# Nanobody substitutions against a Bacillota transposon-transfer assisting protein

The target was the transposon-transfer assisting protein from Bacillota.

Target sequence: MMEFTHDEKILILIYQTGTRKDLIETLEQMKAQLDYDETELKEMSESLLLKLNRMSDKEFDGLCFYPDI

Starting nanobody, numbered sequentially along the chain: QVQLVESGGGLVQAGGSLTLSCVASGRISLTYVIGWFRQAPGKEREFVAAITLYDGSTNYADSVKGRFTISRDDAKNTVYLQMNSLKPEETAVYYCAAKRPFDYSYGPEAFKYWGQGTQVTVSS

Computed backbone of the complex, before any changes:
């Protein structure tokens, strides 16, 4: 079972537009455009990308996040 | 990479109202918190208000609660600060600033992008 941090869930909420592959692409593009001093967001994005790449499309499509932050 | 431009400053009588605007450009997205700070001569920048774009939640300094309202117009990429019942001690340069929502501090050090500032002068 994949576990996401609170902040990773926020990233998913912000950037999800459809499929797992679309989210991965959007996160990679955002990561590539980060300023050099945004190391925390870079590390958070890399952690999230690792988790997304390890899960199946079916697992991803079953995710449901509500704002409980 | 985010550019912020304030407008709406000016001279106003004590007890009056003023609306500040902050137009964001560049790669503004729901991943930002937009805030207002102010700096009076000889003082440090002070947090006034902020809005978290992904959920619309707001935060206010205690000194302005009930008198100031922060809001946004997504179609114009603009954040507004409505200031009512202004006091002479609120004379300051007001700055628009942006940070990521993942730092939960509202100190000026948490904000990465800053506008040039707009002068608000409240006369007695």
């Amino acid at each position: 079972m994949m576990e996401f941090t609170h902040d990773e869930k926020i990233l998913i909420l912000i950037y999800q537009t459809g499929t797992r592959k679309d989210l991965i692409e959007t996160l990679e593009q955002m990561k590539a455009q980060l300023d050099y001093d945004e190391t925390e967001l870079k590390e958070m994005s890399e952690s999230l990308l690792l988790k997304l790449n390890r899960m199946s499309d079916k697992e991803f499509d079953g995710l449901c996040f509500y704002p409980d932050i | 990479q985010v550019q912020l431009v304030e407008s709406g400053g000016g001279l106003v009588q004590a007890g009056g109202s003023l609306t500040l605007s902050c137009v964001a450009s560049g790669r503004i997205s729901l991943t930002y918190v937009i805030g207002w700070f102010r700096q009076a001569p000889g003082k440090e920048r002070e947090f006034v208000a902020a809005i978290t774009l992904y959920d619309g939640s707001t935060n206010y300094a205690d000194s302005v609660k009930g008198r100031f309202t922060i809001s946004r117009d997504d179609a114009k990429n603009t954040v507004y600060l409505q200031m009512n019942s202004l006091k002479p001690e609120e004379t300051a340069v007001y700055y628009c600033a942006a940070k990521r929502p993942f730092d939960y501090s509202y100190g000026p050090e948490a904000f990465k992008y800053w506008g040039q500032g707009t002068q608000v002068t409240v006369s007695s």

All structures and binding effects described here were computed, and none was measured in a laboratory.

## Round 1: p.Tyr104Trp

With p.Tyr104Trp in CDR3, predicted binding was weaker than for the starting nanobody, which remained the working design. Tyr104 had hydrogen-bonded to Asp7 on a target helix. The variant could not be placed reliably, but the bulkier indole, with its donor in a different position, probably could not reproduce that bond.

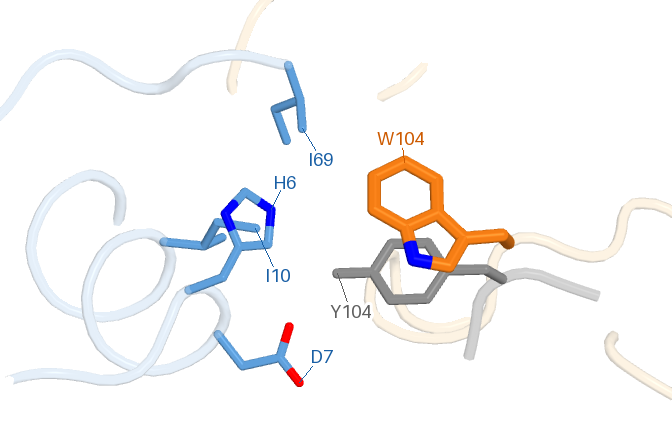
The p.Tyr104Trp site with target His6, Asp7, Ile10 and Ile69, showing the old side chain in gray, the new one in orange and target residues in blue. Only one of the repeated predictions is pictured each time, with dashes for its possible hydrogen bonds; the discussion ignores those that don't recur across predictions.

## Round 2: p.Thr31Val

The CDR1 substitution p.Thr31Val made the modelled interaction much weaker. Thr31 had rested against the target's helical Ile14 and Tyr15, and the variant gave no trustworthy pose. Valine is nearly the same shape, so the missing hydroxyl may have mattered, although the original contacts did not show why.

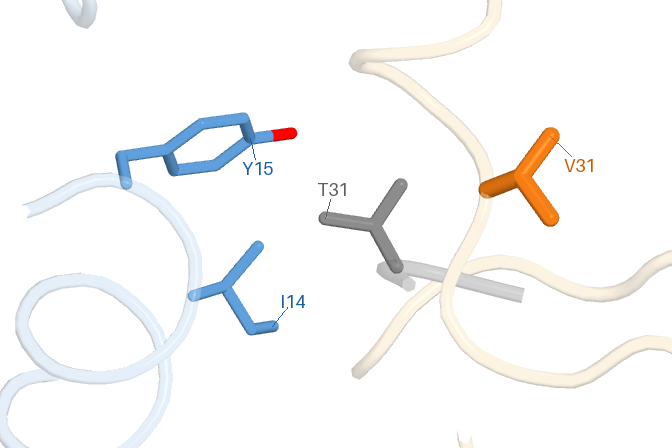
Binder p.Thr31Val beside target Ile14 and Tyr15.

## Round 3: p.Arg100Glu

Predicted affinity fell sharply with p.Arg100Glu in CDR3. Arg100 had formed a salt bridge with the target's loop residue Glu38 and leaned on its Leu41. No dependable pose emerged, but reversing the charge beside an acidic loop would presumably turn attraction into repulsion.

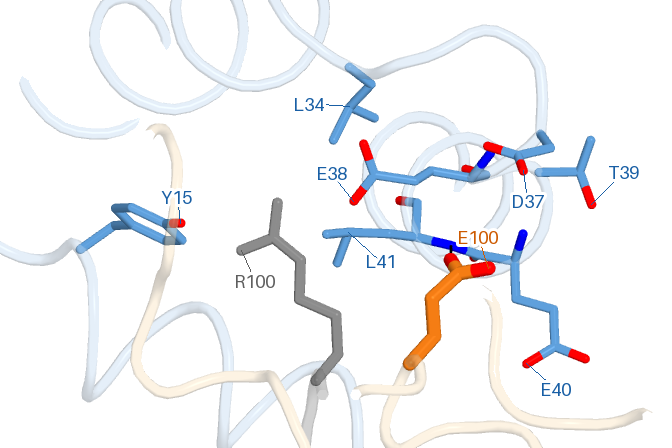
Binder p.Arg100Glu with target residues including Asp37, Glu38, Glu40 and Leu41.

## Round 4: p.Thr31Ile

The modelled interface deteriorated severely with p.Thr31Ile. Isoleucine offered more hydrocarbon to the target's Ile14 and Tyr15, yet the complex became uncertain. Like valine, it kept the branching of threonine and dropped the hydroxyl, which suggested that a hydrophobic neighbourhood alone was no reason to remove this polar group.

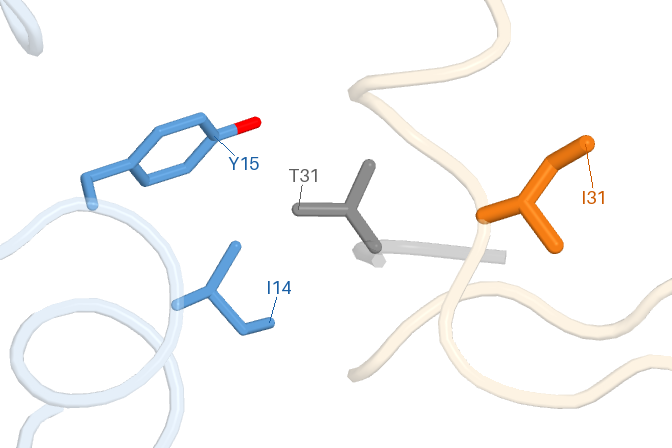
Binder p.Thr31Ile next to target Ile14 and Tyr15.

## Round 5: p.Tyr54His

In CDR2, p.Tyr54His was expected to reduce affinity. Tyr54 had lain across the target's Ile10, Ile14 and Ile69. The variant's placement was unresolved, but a smaller, more polar ring would plausibly cover these isoleucines less well.

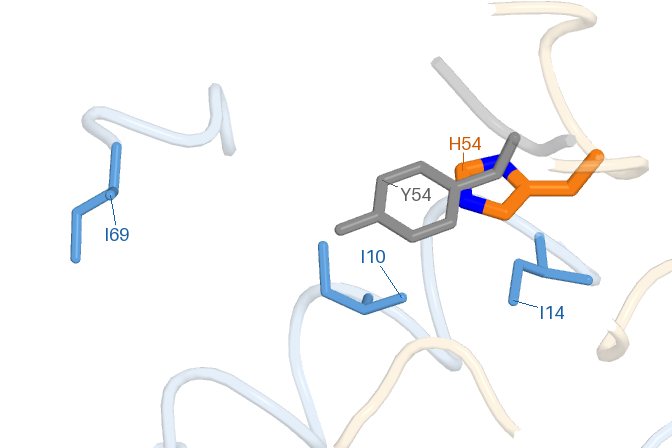
Binder p.Tyr54His with target Ile10, Ile14 and Ile69.

## Round 6: p.Lys112His

Predicted binding weakened with p.Lys112His in CDR3. Lys112 had lain against the target's Asp35 and formed salt bridges with both it and Asp37. Histidine is shorter and mostly neutral, so it probably served this acidic loop poorly, though there was no reliable pose to inspect.

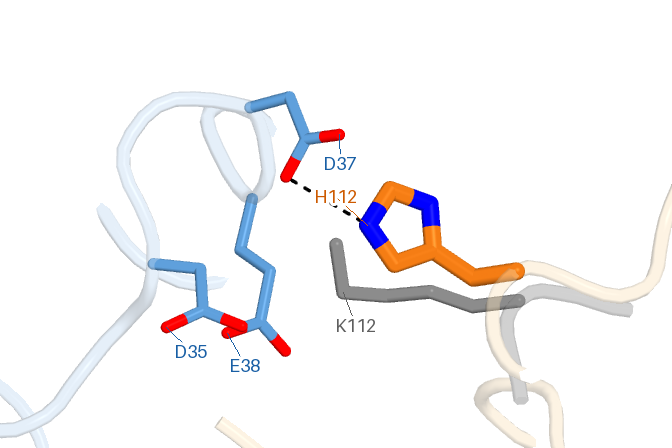
Binder p.Lys112His near target Asp35, Asp37 and Glu38.

## Round 7: p.Phe102Asn

The CDR3 substitution p.Phe102Asn brought a large fall in predicted affinity. Phe102 had nestled among the target's helical Asp7, Ile10, Leu11, Leu41 and Met44, and the variant had no convincing placement. An amide is costly to strip of water, and this largely nonpolar patch likely offered little in return.

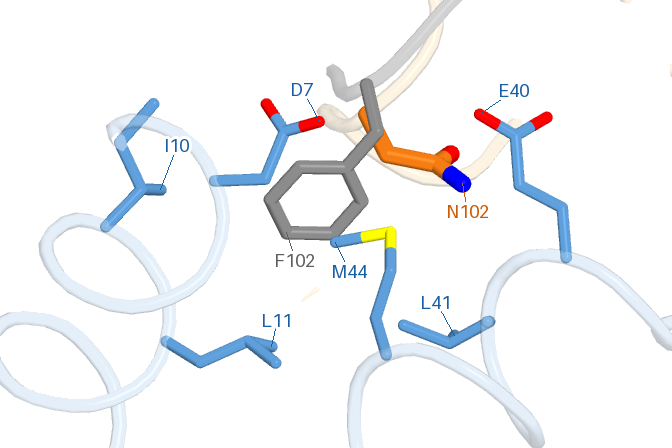
Binder p.Phe102Asn among target Asp7, Ile10, Leu11, Glu40, Leu41 and Met44.

## Round 8: p.Arg100Gln

With p.Arg100Gln, the modelled interaction got weaker. Glutamine can donate hydrogen bonds but cannot replace the salt bridge to the target's Glu38, and the pose was again uncertain. The penalty was milder than with glutamate, consistent with losing an attraction without adding a repulsion.

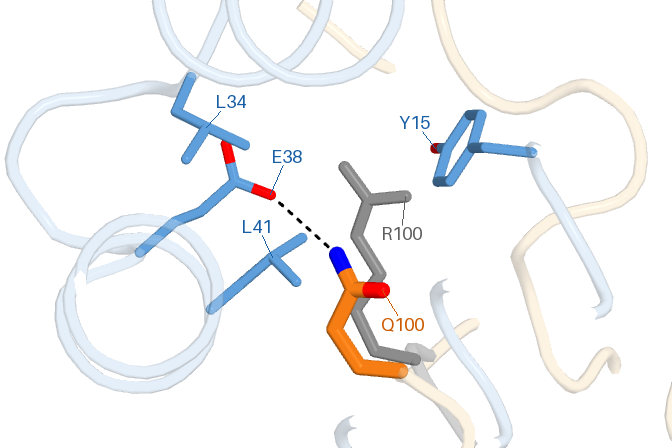
Binder p.Arg100Gln with target Tyr15, Leu34, Glu38 and Leu41.

## Round 9: p.Pro101Tyr

Predicted binding was stronger with p.Pro101Tyr in CDR3, and this variant became the working design. Pro101 had made no persistent contact with the target, whereas the tyrosine reached its Ile10. The added nonpolar contact probably helped, although releasing proline's backbone constraint may also have contributed.

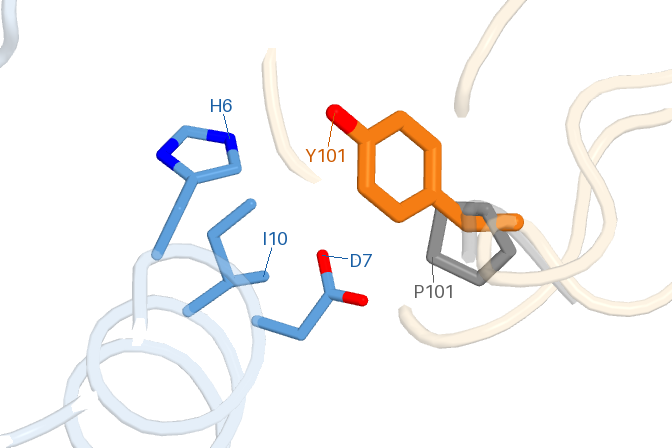
Binder p.Pro101Tyr beside target His6, Asp7 and Ile10.

## Round 10: p.Arg100His

On the new working design, p.Arg100His lowered predicted affinity. The variant yielded no secure pose. Histidine lacks both the reach and the dependable charge of arginine, so it was unlikely to pair with the target's Glu38 while also lying against Leu41.

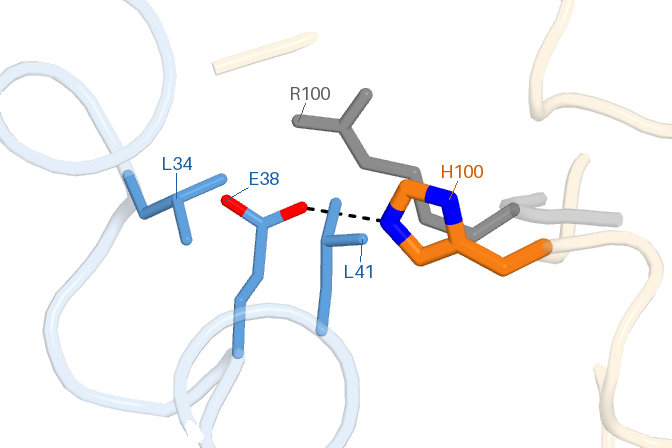
Binder p.Arg100His with target Leu34, Glu38 and Leu41.

## Round 11: p.Arg27Thr

The CDR1 substitution p.Arg27Thr left predicted binding essentially unchanged and was not carried forward. In the working design, Arg27 had touched and hydrogen-bonded to the target's Gln33. Threonine made no lasting contact, while binder Tyr54 picked up the target's Leu13. Either the Gln33 interaction was worth little or the new contact offset its loss.

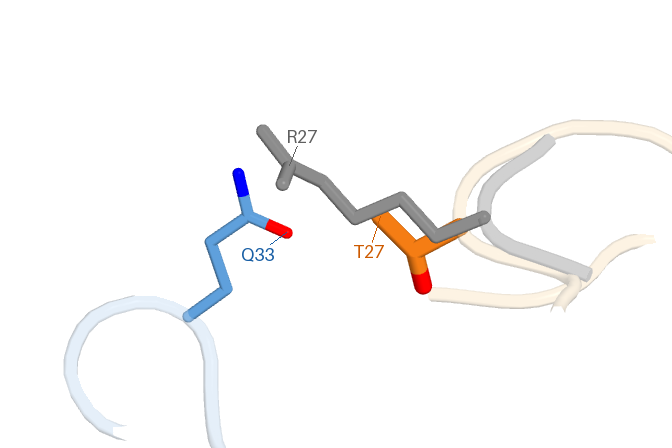
Binder p.Arg27Thr near target Gln33.

## Round 12: p.Leu30Trp

The modelled interface deteriorated with p.Leu30Trp in CDR1. Leu30 had sat against the target's Ile14, which binder Thr31 and Tyr54 had also contacted from the outset. Tryptophan may have been too large for that shared space, but the pose was too uncertain to confirm a clash.

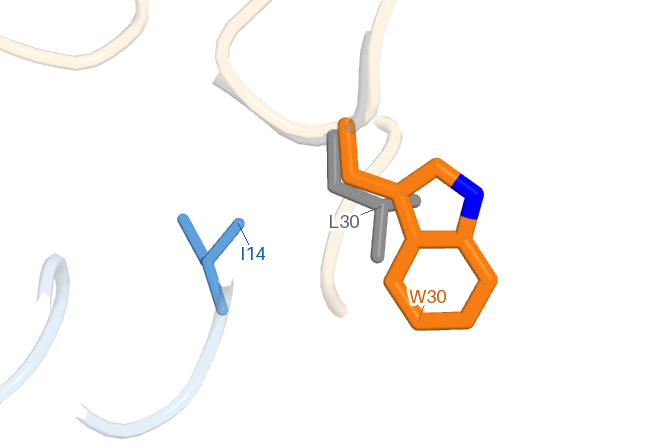
Binder p.Leu30Trp beside target Ile14.

## Round 13: p.Phe102Val

Predicted affinity rose substantially with p.Phe102Val, which joined Tyr101 in the working design. Valine kept the contacts with the target's Asp7, Leu41 and Met44, gave up Ile10 and Leu11, and added Glu40. Binder Tyr101 now lay against the target's Asp7 and hydrogen-bonded to its backbone, while binder Thr31 lost touch with Ile14.

The smaller side chain may have let the neighbouring tyrosine settle closer to the helix. Given the asparagine result, the site seemed to need nonpolar character more than bulk, although valine was tried only with Tyr101 present.

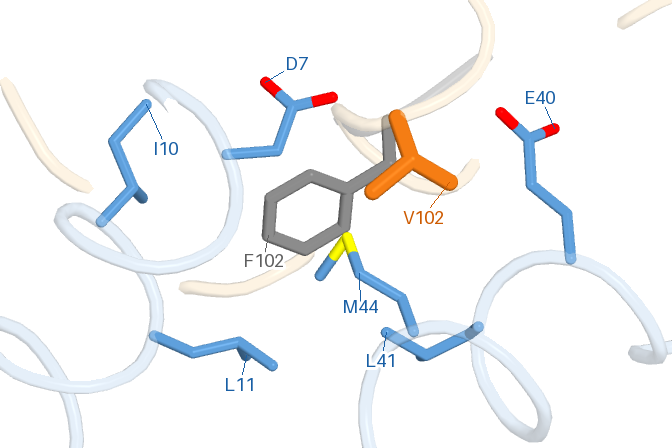
Binder p.Phe102Val among target Asp7, Ile10, Leu11, Glu40, Leu41 and Met44.

## Round 14: p.Tyr104Arg

The modelled interaction became far weaker with p.Tyr104Arg. Tyr104 had both hydrogen-bonded to the target's Asp7 and packed against it, and arginine replaced these contacts with a salt bridge. Complementary charge was evidently not enough, perhaps because a flexible side chain could not match the fit of the rigid phenol.

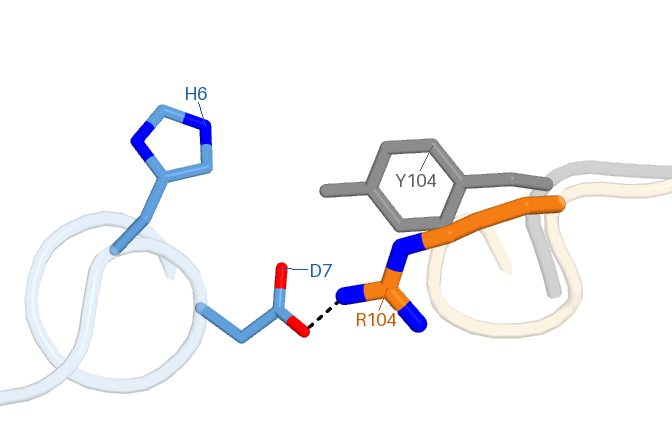
Binder p.Tyr104Arg with target His6 and Asp7.

## Round 15: p.Arg100Leu

The substitution p.Arg100Leu was expected to reduce affinity greatly. Leucine still touched the target's Glu38 and Leu41, but the salt bridge was gone. Elsewhere, binder Arg27 gained a hydrogen bond to the backbone of target Gln33 and a salt bridge to Asp35, and binder Tyr32 hydrogen-bonded to Glu38. These gains did not compensate, which reinforced the inference that position 100 needed its positive charge.

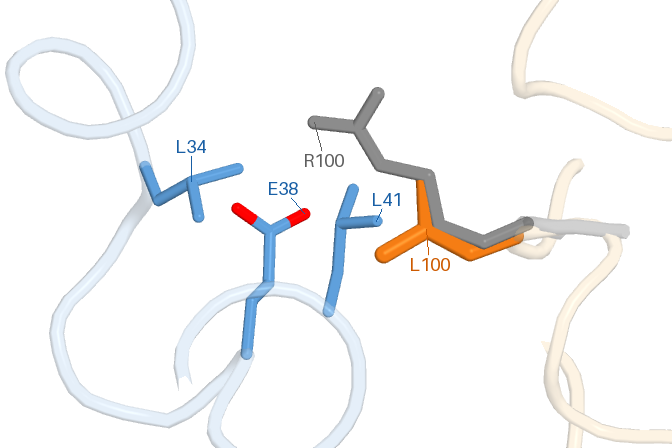
Binder p.Arg100Leu with target Leu34, Glu38 and Leu41.

## Round 16: p.Tyr101Val

Predicted binding was much weaker with p.Tyr101Val. By then Tyr101 lay against the target's Asp7, Ile10 and Leu11 and hydrogen-bonded to the Asp7 backbone. The variant could not be positioned with confidence. Valine, like the original proline, lacks the ring's reach and the hydroxyl, so the earlier gain probably came from tyrosine itself more than from removing proline.

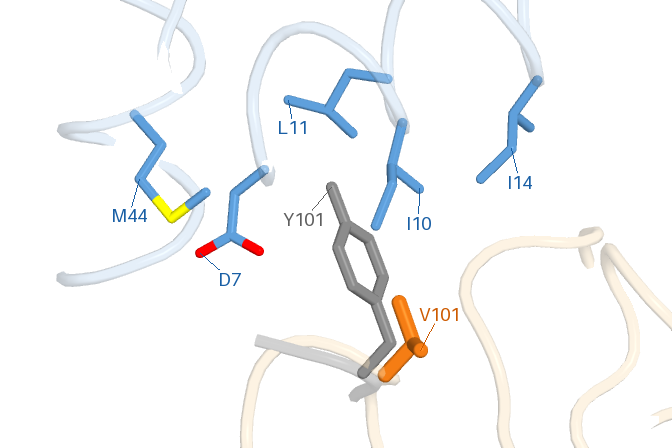
Binder p.Tyr101Val with target Asp7, Ile10, Leu11, Ile14 and Met44.

## Round 17: p.Tyr113Arg

The modelled interface improved with p.Tyr113Arg in CDR3, and the substitution entered the working design. Tyrosine's hydrogen bond to the target's Asp35 became a salt bridge, while binder Lys112 lost its salt bridges to Asp35 and Asp37. Arginine apparently took over the pairing with this acidic loop, perhaps with better geometry, though the contacts alone did not explain the net gain.

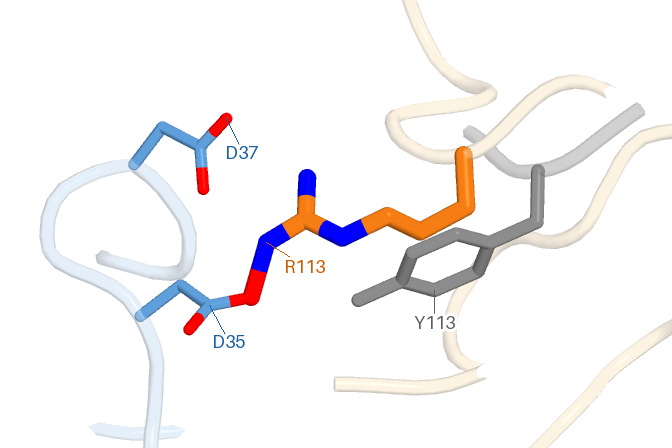
Binder p.Tyr113Arg near target Asp35 and Asp37.

## Round 18: p.Tyr104Phe

Predicted affinity dropped steeply with p.Tyr104Phe, and the working design was retained. No reliable pose was obtained. Because phenylalanine removes only the hydroxyl, this was the most direct indication that the hydrogen bond to the target's Asp7 mattered. Together with tryptophan and arginine, it suggested a need for both the ring and a precisely placed donor.

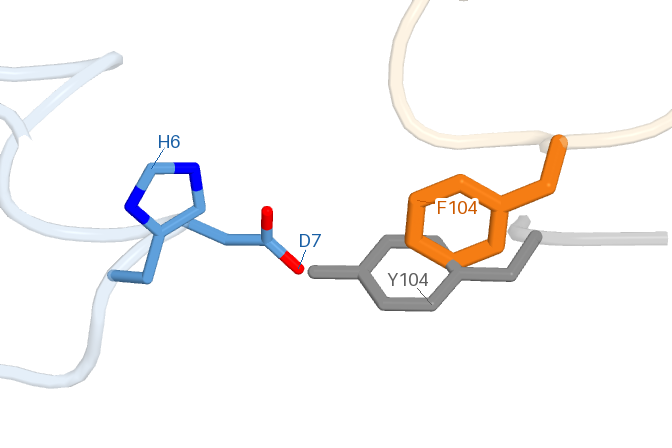
Binder p.Tyr104Phe beside target His6 and Asp7.

## The final design and what the target favors

The best design carried p.Pro101Tyr, p.Phe102Val and p.Tyr113Arg, all in CDR3. Its predicted binding was far stronger than that of the starting nanobody, and its interface was modelled with confidence.

Final sequence: QVQLVESGGGLVQAGGSLTLSCVASGRISLTYVIGWFRQAPGKEREFVAAITLYDGSTNYADSVKGRFTISRDDAKNTVYLQMNSLKPEETAVYYCAAKRYVDYSYGPEAFKRWGQGTQVTVSS

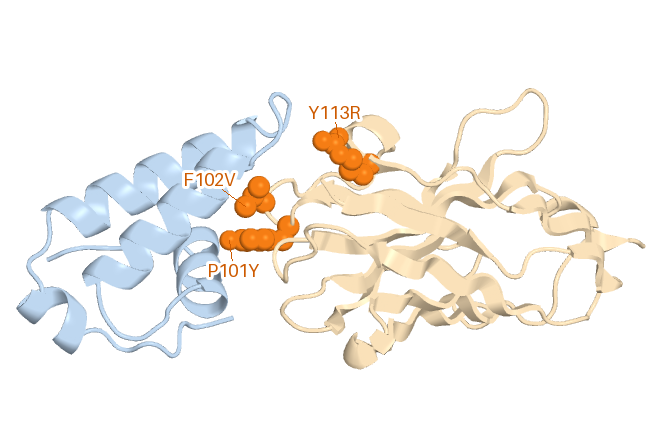
The whole final complex, with the target in pale blue, the binder in pale orange and the side chains that differ from the start as orange spheres.

On the target's helices, the predictions favored tyrosine at binder position 101 beside a compact, nonpolar valine at 102. In the final model, Tyr101 covered the target's Asp7 and Ile10 and hydrogen-bonded to the backbone of Asp7 and Leu11, while Val102 met Asp7, Glu40, Leu41 and Met44. Tyrosine was also preferred at 104, with its hydroxyl on Asp7. Around the target's Ile14, the predictions favored keeping binder Leu30, Tyr54 and Thr31, which had regained that contact in the final model.

At the acidic loop, they favored arginine at binder positions 100 and 113, paired with the target's Glu38 and Asp35 respectively. Lys112 was preferable to histidine, though that comparison preceded Arg113. Binder Arg27 seemed dispensable, and binder Asp103 sat close to the like charge of target Glu40, a possible liability that went untested.

The predictions argued against losing or reversing the charge at 100, removing the hydroxyl at 31 or 104, shrinking Tyr101, adding bulk at 30, and placing more polar side chains at 54 or 102. Even a new salt bridge was disfavored when it replaced Tyr104, suggesting that charge should be matched to this target only where the side chain also fits.